Substitutions in a minibinder against a bacterial DDE domain-containing protein

Target sequence: MNHFKGKQFQQDVIIVAVGYYLRYNLSYREVQELLYDRGINVSHTTIYRWVQEYGKLLYQIWKKKNKKSFYSWKMDETYIKIKGKWHYLYRAIDADGLTLDIWLRKKTGHTSSLCFS

Starting binder sequence: PSRLERLLFTLYIELARAKSEEEAQEILKELIKLVAEEDDEEKIEETISFGIFIIDIVTGGPFDIKNLEIDIDAQ

Backbone model:
Amino acid sequence: MNHFKGKQFQQDVIIVAVGYYLRYNLSYREVQELLYDRGINVSHTTIYRWVQEYGKLLYQIWKKKNKKSFYSWKMDETYIKIKGKWHYLYRAIDADGLTLDIWLRKKTGHTSSLCFS
Amino acid sequence: PSRLERLLFTLYIELARAKSEEEAQEILKELIKLVAEEDDEEKIEETISFGIFIIDIVTGGPFDIKNLEIDIDAQ
Repeated sequence: MNHFKGKQFQQDVIIVAVGYYLRYNLSYREVQELLYDRGINVSHTTIYRWVQEYGKLLYQIWKKKNKKSFYSWKMDETYIKIKGKWHYLYRAIDADGLTLDIWLRKKTGHTSSLCFS
Repeated sequence: PSRLERLLFTLYIELARAKSEEEAQEILKELIKLVAEEDDEEKIEETISFGIFIIDIVTGGPFDIKNLEIDIDAQ
């Protein structure tokens, strides 16, 4: 349960902004531009503070994701149809419920067997 | 950032605000549709990966990906 959700629309923004910063290696200025496009006018100092406050949490999740030698993994699979082609979406999930890895694999037989409709 | 990166950022914000797994699945589907127009399977995989990363952080638990069975018309 997220006790912060009812008063924390800005926290939702913070999680995505910090995650985008860490995952896509953006500058604070680039993150500021993304937020400005959504009508959110914050200083780069504010974004720096968000990274300092929330970056540790996200880093701990990332660090836990790399500690997989001691946990059993579960493999989830589903399928999606993208541009007329079926793909399998696989997800490795650790014992704590964190997603370790995701990959997309095309279903075999992409030629004439895909063109029956 | 590119126009695609800006649009994706907007949808990731909405994904973080999702109040149910059903809403999260619909937004993730929109993310996939957007990147599928680029015809880049690597971007599709990256988009799903980051989307689920966001959901896991916000909910603190595993997102039930079996409800992501969708027929995405990404043409």

All complexes were modelled, and every binding outcome is a prediction rather than a measurement.

1. In the mutant combining Glu46 to Ser, Phe50 to Tyr, Phe63 to Tyr and Leu68 to Gln, predicted recognition equalled that of the starting design, which remained the incumbent. Ser46 gained hydrogen bonds to target Arg23, and Gln68 paired with the backbone of target Tyr79. Tyr50 bonded to the target backbone at Val16 and Tyr20 but lost contact with target Tyr24. Tyr63 kept the backbone bond to target Arg91.

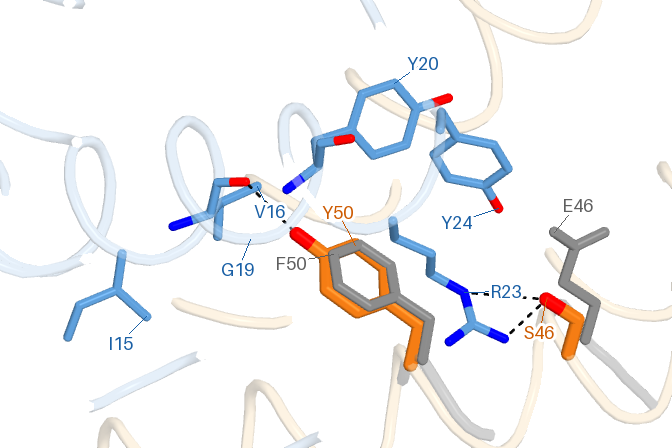
Phe50 to Tyr and Glu46 to Ser near target Val16, Tyr20 and Arg23, with old side chains gray, new ones orange and target residues blue. The close-ups each come from a single predicted structure, whose polar contacts are dashed; the text goes by what most predictions agree on, which may be fewer bonds.

2. With Phe9 to Trp, Tyr12 to Trp and Asp73 to Tyr in place, predicted binding was weaker than for the incumbent. No reliable binding mode emerged. Phe9 had nestled among target Val16, Ala17, Tyr20, Leu34, Leu35 and Arg38, and Tyr12 against target Tyr20, while Asp73 had no stable partner. The larger indoles may have crowded this site, although no substitution was isolated.

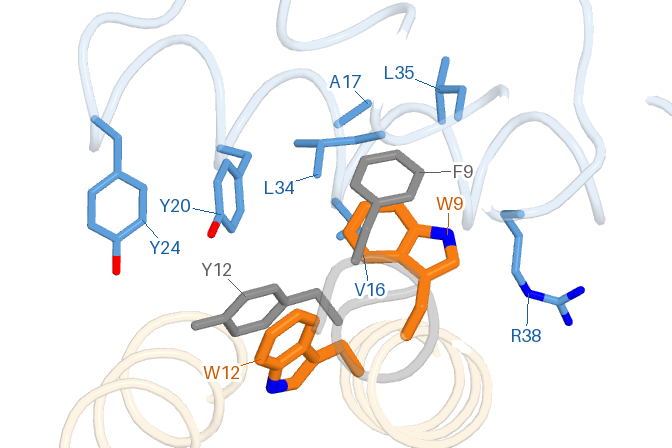
Phe9 to Trp and Tyr12 to Trp with target Val16, Tyr20, Leu34 and Arg38.

3. Leu68 to Lys was predicted to benefit binding, and this mutant became the incumbent. Leu68, in the binder's C-terminal loop, had only grazed target Tyr79 and Ile80. Lys68 and binder Ile70 now both paired with the Tyr79 backbone. Gln68 had allowed similar pairing without a net gain in mutant 1, so lysine's charge near target Asp76 may also have mattered.

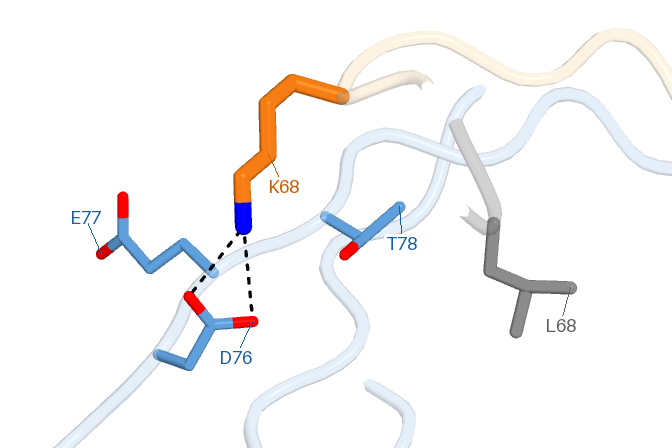
Leu68 to Lys near target Asp76, Glu77 and Thr78, with the old binder laid onto the new pose.

4. Ala16 to Asp together with Phe53 to Trp was expected to weaken binding greatly. The binder could not be placed with confidence, leaving the cause uncertain. Ala16 had rested against target Asp12, where another carboxylate could be repelled. Phe53, in helix 3, had met target Trp62, where an indole might not fit.

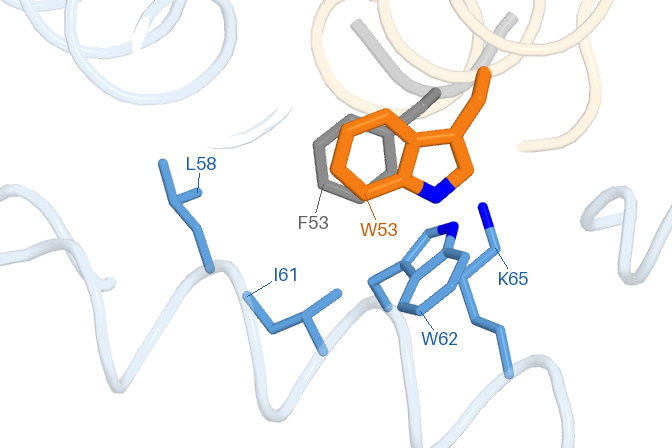
Phe53 to Trp near target Leu58, Ile61 and Trp62, with the mutant laid onto the earlier design's pose.

5. In the mutant carrying Leu8 to Tyr and Glu45 to Met, modelled recognition was poorer than in the incumbent. Either residue at position 8 only brushed target Tyr20. Met45 stayed against target Ile102 and Trp103 but lost glutamate's contact and hydrogen bond with target Leu104. That loss may have contributed, as may binder Pro1 leaving target Glu30 and Glu33.

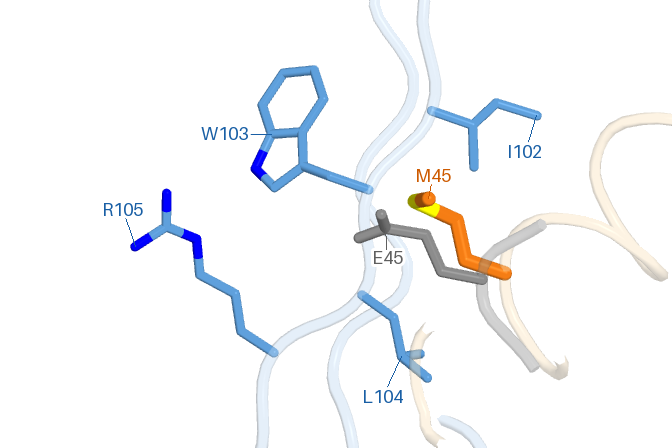
Glu45 to Met beside target Ile102, Trp103 and Leu104.

6. With Phe9 to Val and Ile65 to Gln in place, computed binding was weaker than for the incumbent. Val9 still touched target Tyr20, Leu34 and Arg38 but no longer reached Val16, Ala17 or Leu35. Gln65 gave up isoleucine's contact with target Arg91. Both substitutions removed nonpolar contact, and either could account for the decline.

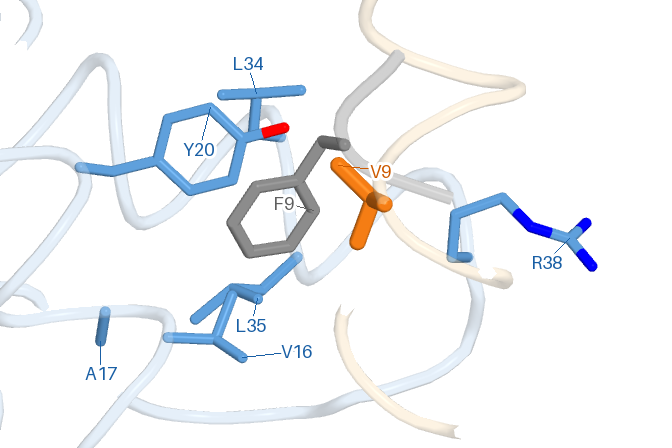
Phe9 to Val among target Val16, Ala17, Tyr20, Leu34, Leu35 and Arg38.

7. Glu5 to Leu with Asp56 to Glu was predicted to be beneficial, and both were carried forward. Leu5 kept the backbone bond to target Tyr20 and added nonpolar contact with the rings of target Tyr20 and Tyr24. Glu56, a methylene longer than aspartate, formed a salt bridge to target Lys65 and an additional hydrogen bond to target Thr99. Their contributions could not be separated.

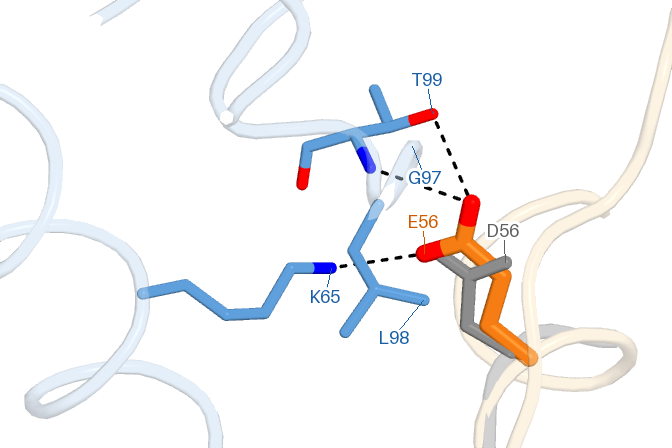
Asp56 to Glu with target Lys65, Leu98 and Thr99.

8. Phe63 to Trp was expected to leave binding essentially unchanged, and the incumbent was retained. Both residues bonded to target Arg91 through their own backbone, so the larger ring apparently had little to add in this loop.

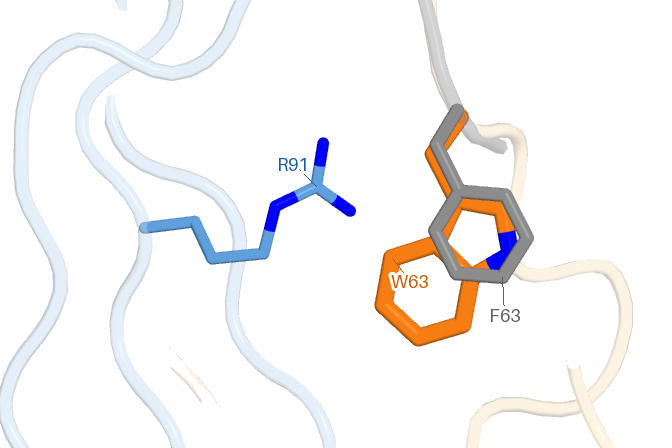
Phe63 to Trp beside target Arg91.

9. In the mutant with Ala36 to Val, Glu41 to Gly, Ile54 to Leu and Gly61 to Ala, predicted recognition fell below that of the incumbent. Val36 added contact with target Ile82, Leu54 settled against target Val16, and position 61 remained marginal. Gly41, however, lost glutamate's hydrogen bond to target His87 and salt bridge to target Lys106. Glycine also tends to destabilize helices, making it a plausible but unproven cause.

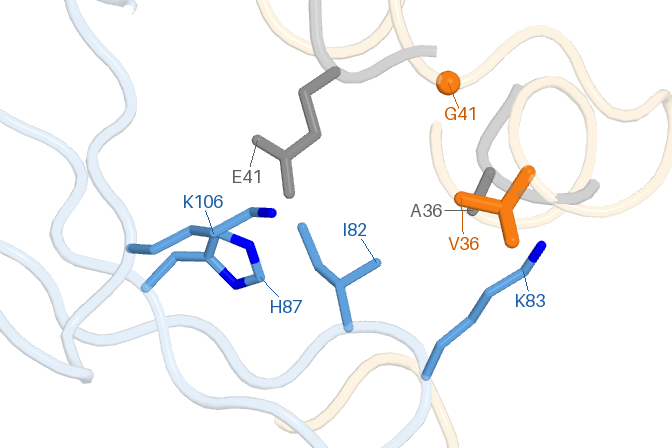
Ala36 to Val and Glu41 to Gly with target Ile82, Lys83, His87 and Lys106.

10. With Glu14 to Asp, Glu45 to Arg, Ile65 to Leu and Asn67 to Gly in place, modelled binding was stronger, and this mutant became the incumbent. Asp14 formed a salt bridge to target Arg38 that Glu14 had lacked. Leu65 added contact and a backbone bond with target Thr78, and Gly67 paired with the backbone of target Glu77. Arg45 still lay against target Ile102 and Leu104 but lost the Leu104 hydrogen bond and a salt bridge to target Arg105, so neither appeared essential.

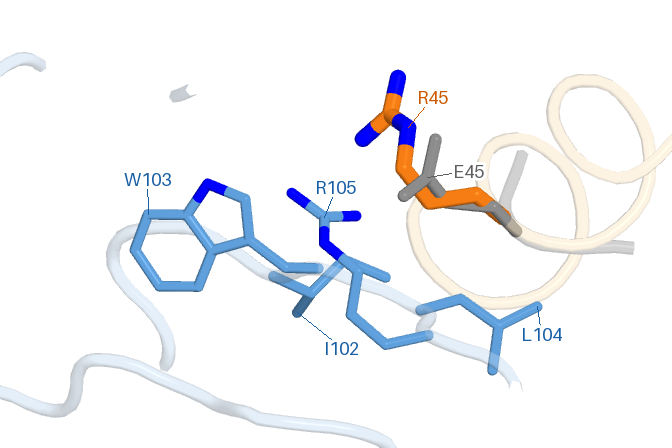
Glu45 to Arg near target Ile102, Leu104 and Arg105.

11. Leu65 to Thr was predicted to be detrimental. The shorter, polar residue still touched target Thr78 but lost the backbone bond to it and the contact with target Arg91. Binder Gly67 also came away from target Glu77, suggesting that leucine had anchored the loop.

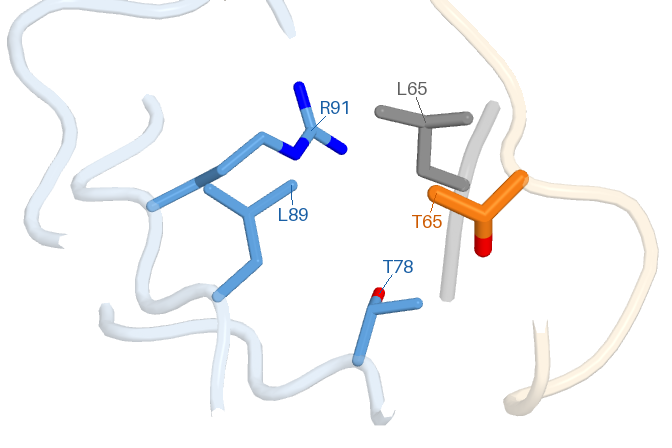
Leu65 to Thr with target Thr78, Leu89 and Arg91.

12. Leu5 to Tyr, Ile48 to Val and Lys66 to His were together expected to weaken binding. Tyr5 retained target Tyr24 and the backbone bond to target Tyr20 but no longer lay against the latter. The smaller Val48 kept target Leu89 and lost Ile102. These losses perhaps outweighed a new hydrogen bond from His66 to target Asp76.

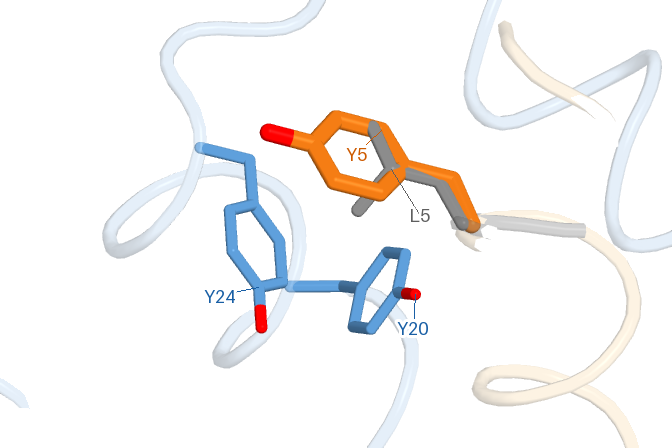
Leu5 to Tyr beside target Tyr20 and Tyr24.

13. In the mutant with Thr10 to Gln, Ile44 to Met and Phe53 to Ile, computed recognition matched that of the incumbent, which was kept. Gln10 added hydrogen bonds to target Arg38, and Met44 preserved the contacts with target Ile82 and Leu104. Ile53 still met target Ile61 and Trp62 but not Leu58. Gains and losses may have cancelled.

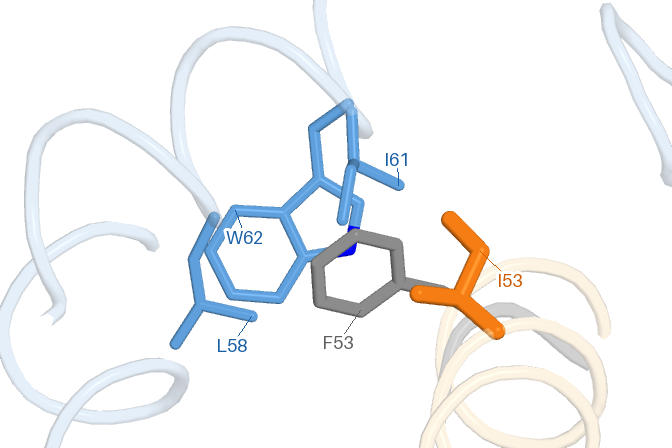
Phe53 to Ile with target Leu58, Ile61 and Trp62.

14. With Leu8 to Met and Phe63 to Ala in place, predicted binding was about the same, and neither was adopted. Met8, like leucine, only skimmed the target near Tyr20. Ala63 lost the backbone bond to target Arg91, suggesting that neither this bond nor the ring contributed much.

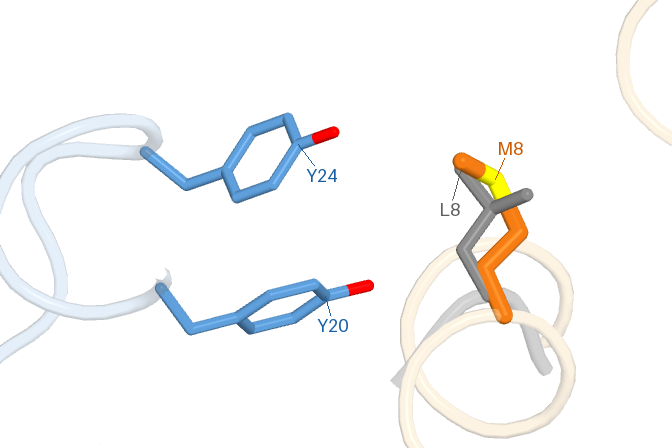
Leu8 to Met near target Tyr20 and Tyr24.

15. Leu5 to Phe was predicted to be neutral, so leucine stayed. The ring kept target Tyr20 and Tyr24 and also reached Leu26 and Leu34. This may have been offset by lost salt bridges from binder Arg6 to target Glu33 and from binder Glu46 to target Arg23.

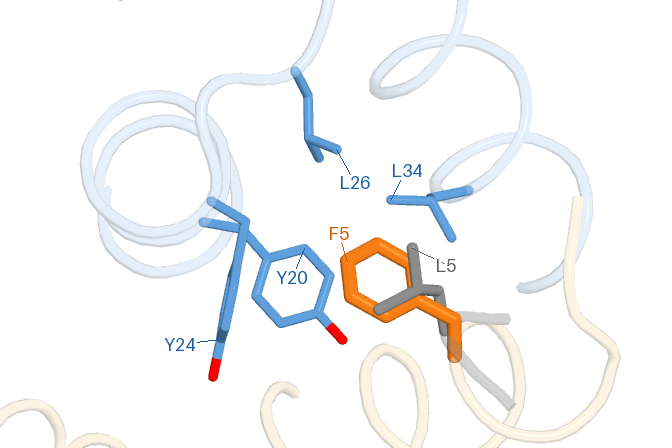
Leu5 to Phe among target Tyr20, Tyr24, Leu26 and Leu34.

16. Thr10 to Pro, Ile70 to Met and Ile72 to Val were together expected to strengthen binding, and all were carried forward. Pro10 stayed against target Arg38 and gained a backbone bond to it. Met70 and Val72 preserved the backbone pairing with the target strand at Tyr79 and Lys81, but Met70 lost target Thr78 and Val72 lost its side-chain contacts. The contacts did not readily explain the gain.

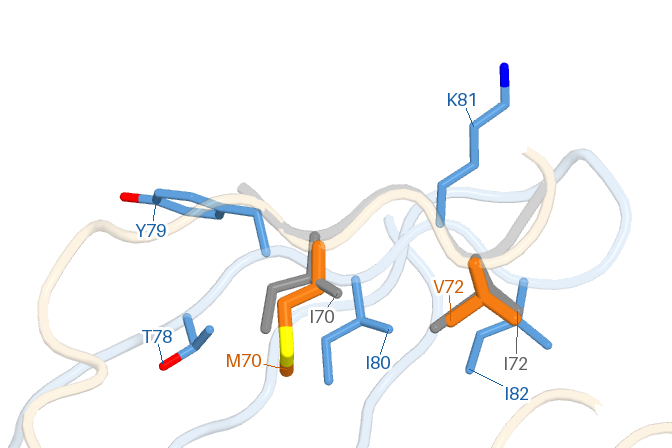
Ile70 to Met and Ile72 to Val along target Thr78 to Ile82.

17. In the mutant with Ser49 to Ala, Ile54 to Val and Met70 to Ile, modelled recognition equalled that of the incumbent, which was retained. Ala49 and Val54 kept the contacts with target Ile102 and Val16, respectively. Ile70 regained target Thr78 with the backbone pairing intact, suggesting that methionine was not essential.

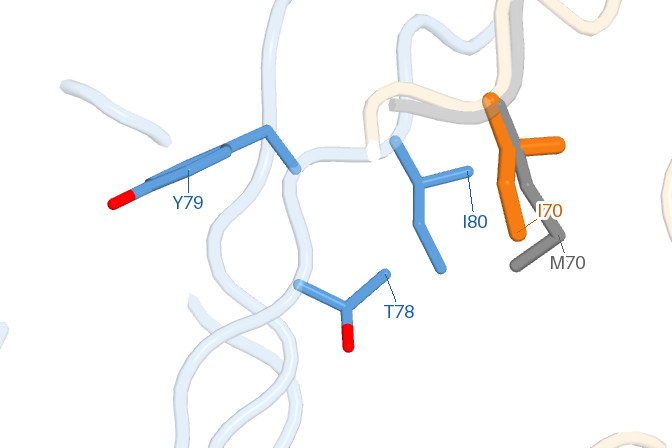
Met70 to Ile beside target Thr78, Tyr79 and Ile80.

Mutant 16, which also carried the substitutions of mutants 3, 7 and 10, was the best overall. It had a confidently modelled interface and was predicted to bind far better than the starting design.

Final binder sequence: PSRLLRLLFPLYIDLARAKSEEEAQEILKELIKLVAEEDDEEKIRETISFGIFIIEIVTGGPFDLKGKEMDVDAQ

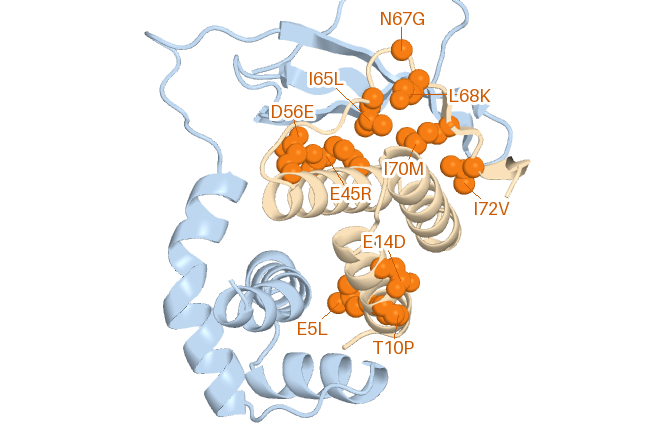
The final complex, with the target pale blue, the binder pale orange and side chains that differ from the start as orange spheres.

On binder helix 1, the predictions favored Phe9 in the pocket lined by target Val16, Tyr20, Leu34 and Leu35, Leu or Phe at position 5 against target Tyr20 and Tyr24, and Pro10 and Asp14 beside target Arg38. On helix 3, they favored nonpolar residues at 44, 48 and 53, facing target Leu104, Ile102 and Trp62, respectively, with Glu41 near target His87 and Glu56 near target Thr99. In the tail, they favored Leu65 against target Thr78 and Arg91, Lys68, and backbone pairing along target Glu77 to Lys81. Binder position 63 tolerated large and small side chains.

The predictions disfavored short or polar replacements for binder Leu65. Less certainly, because these substitutions came in groups, they argued against enlarging or shrinking Phe9, tryptophan at 12 or 53, aspartate at 16 opposite target Asp12, glycine at 41 and valine at 48.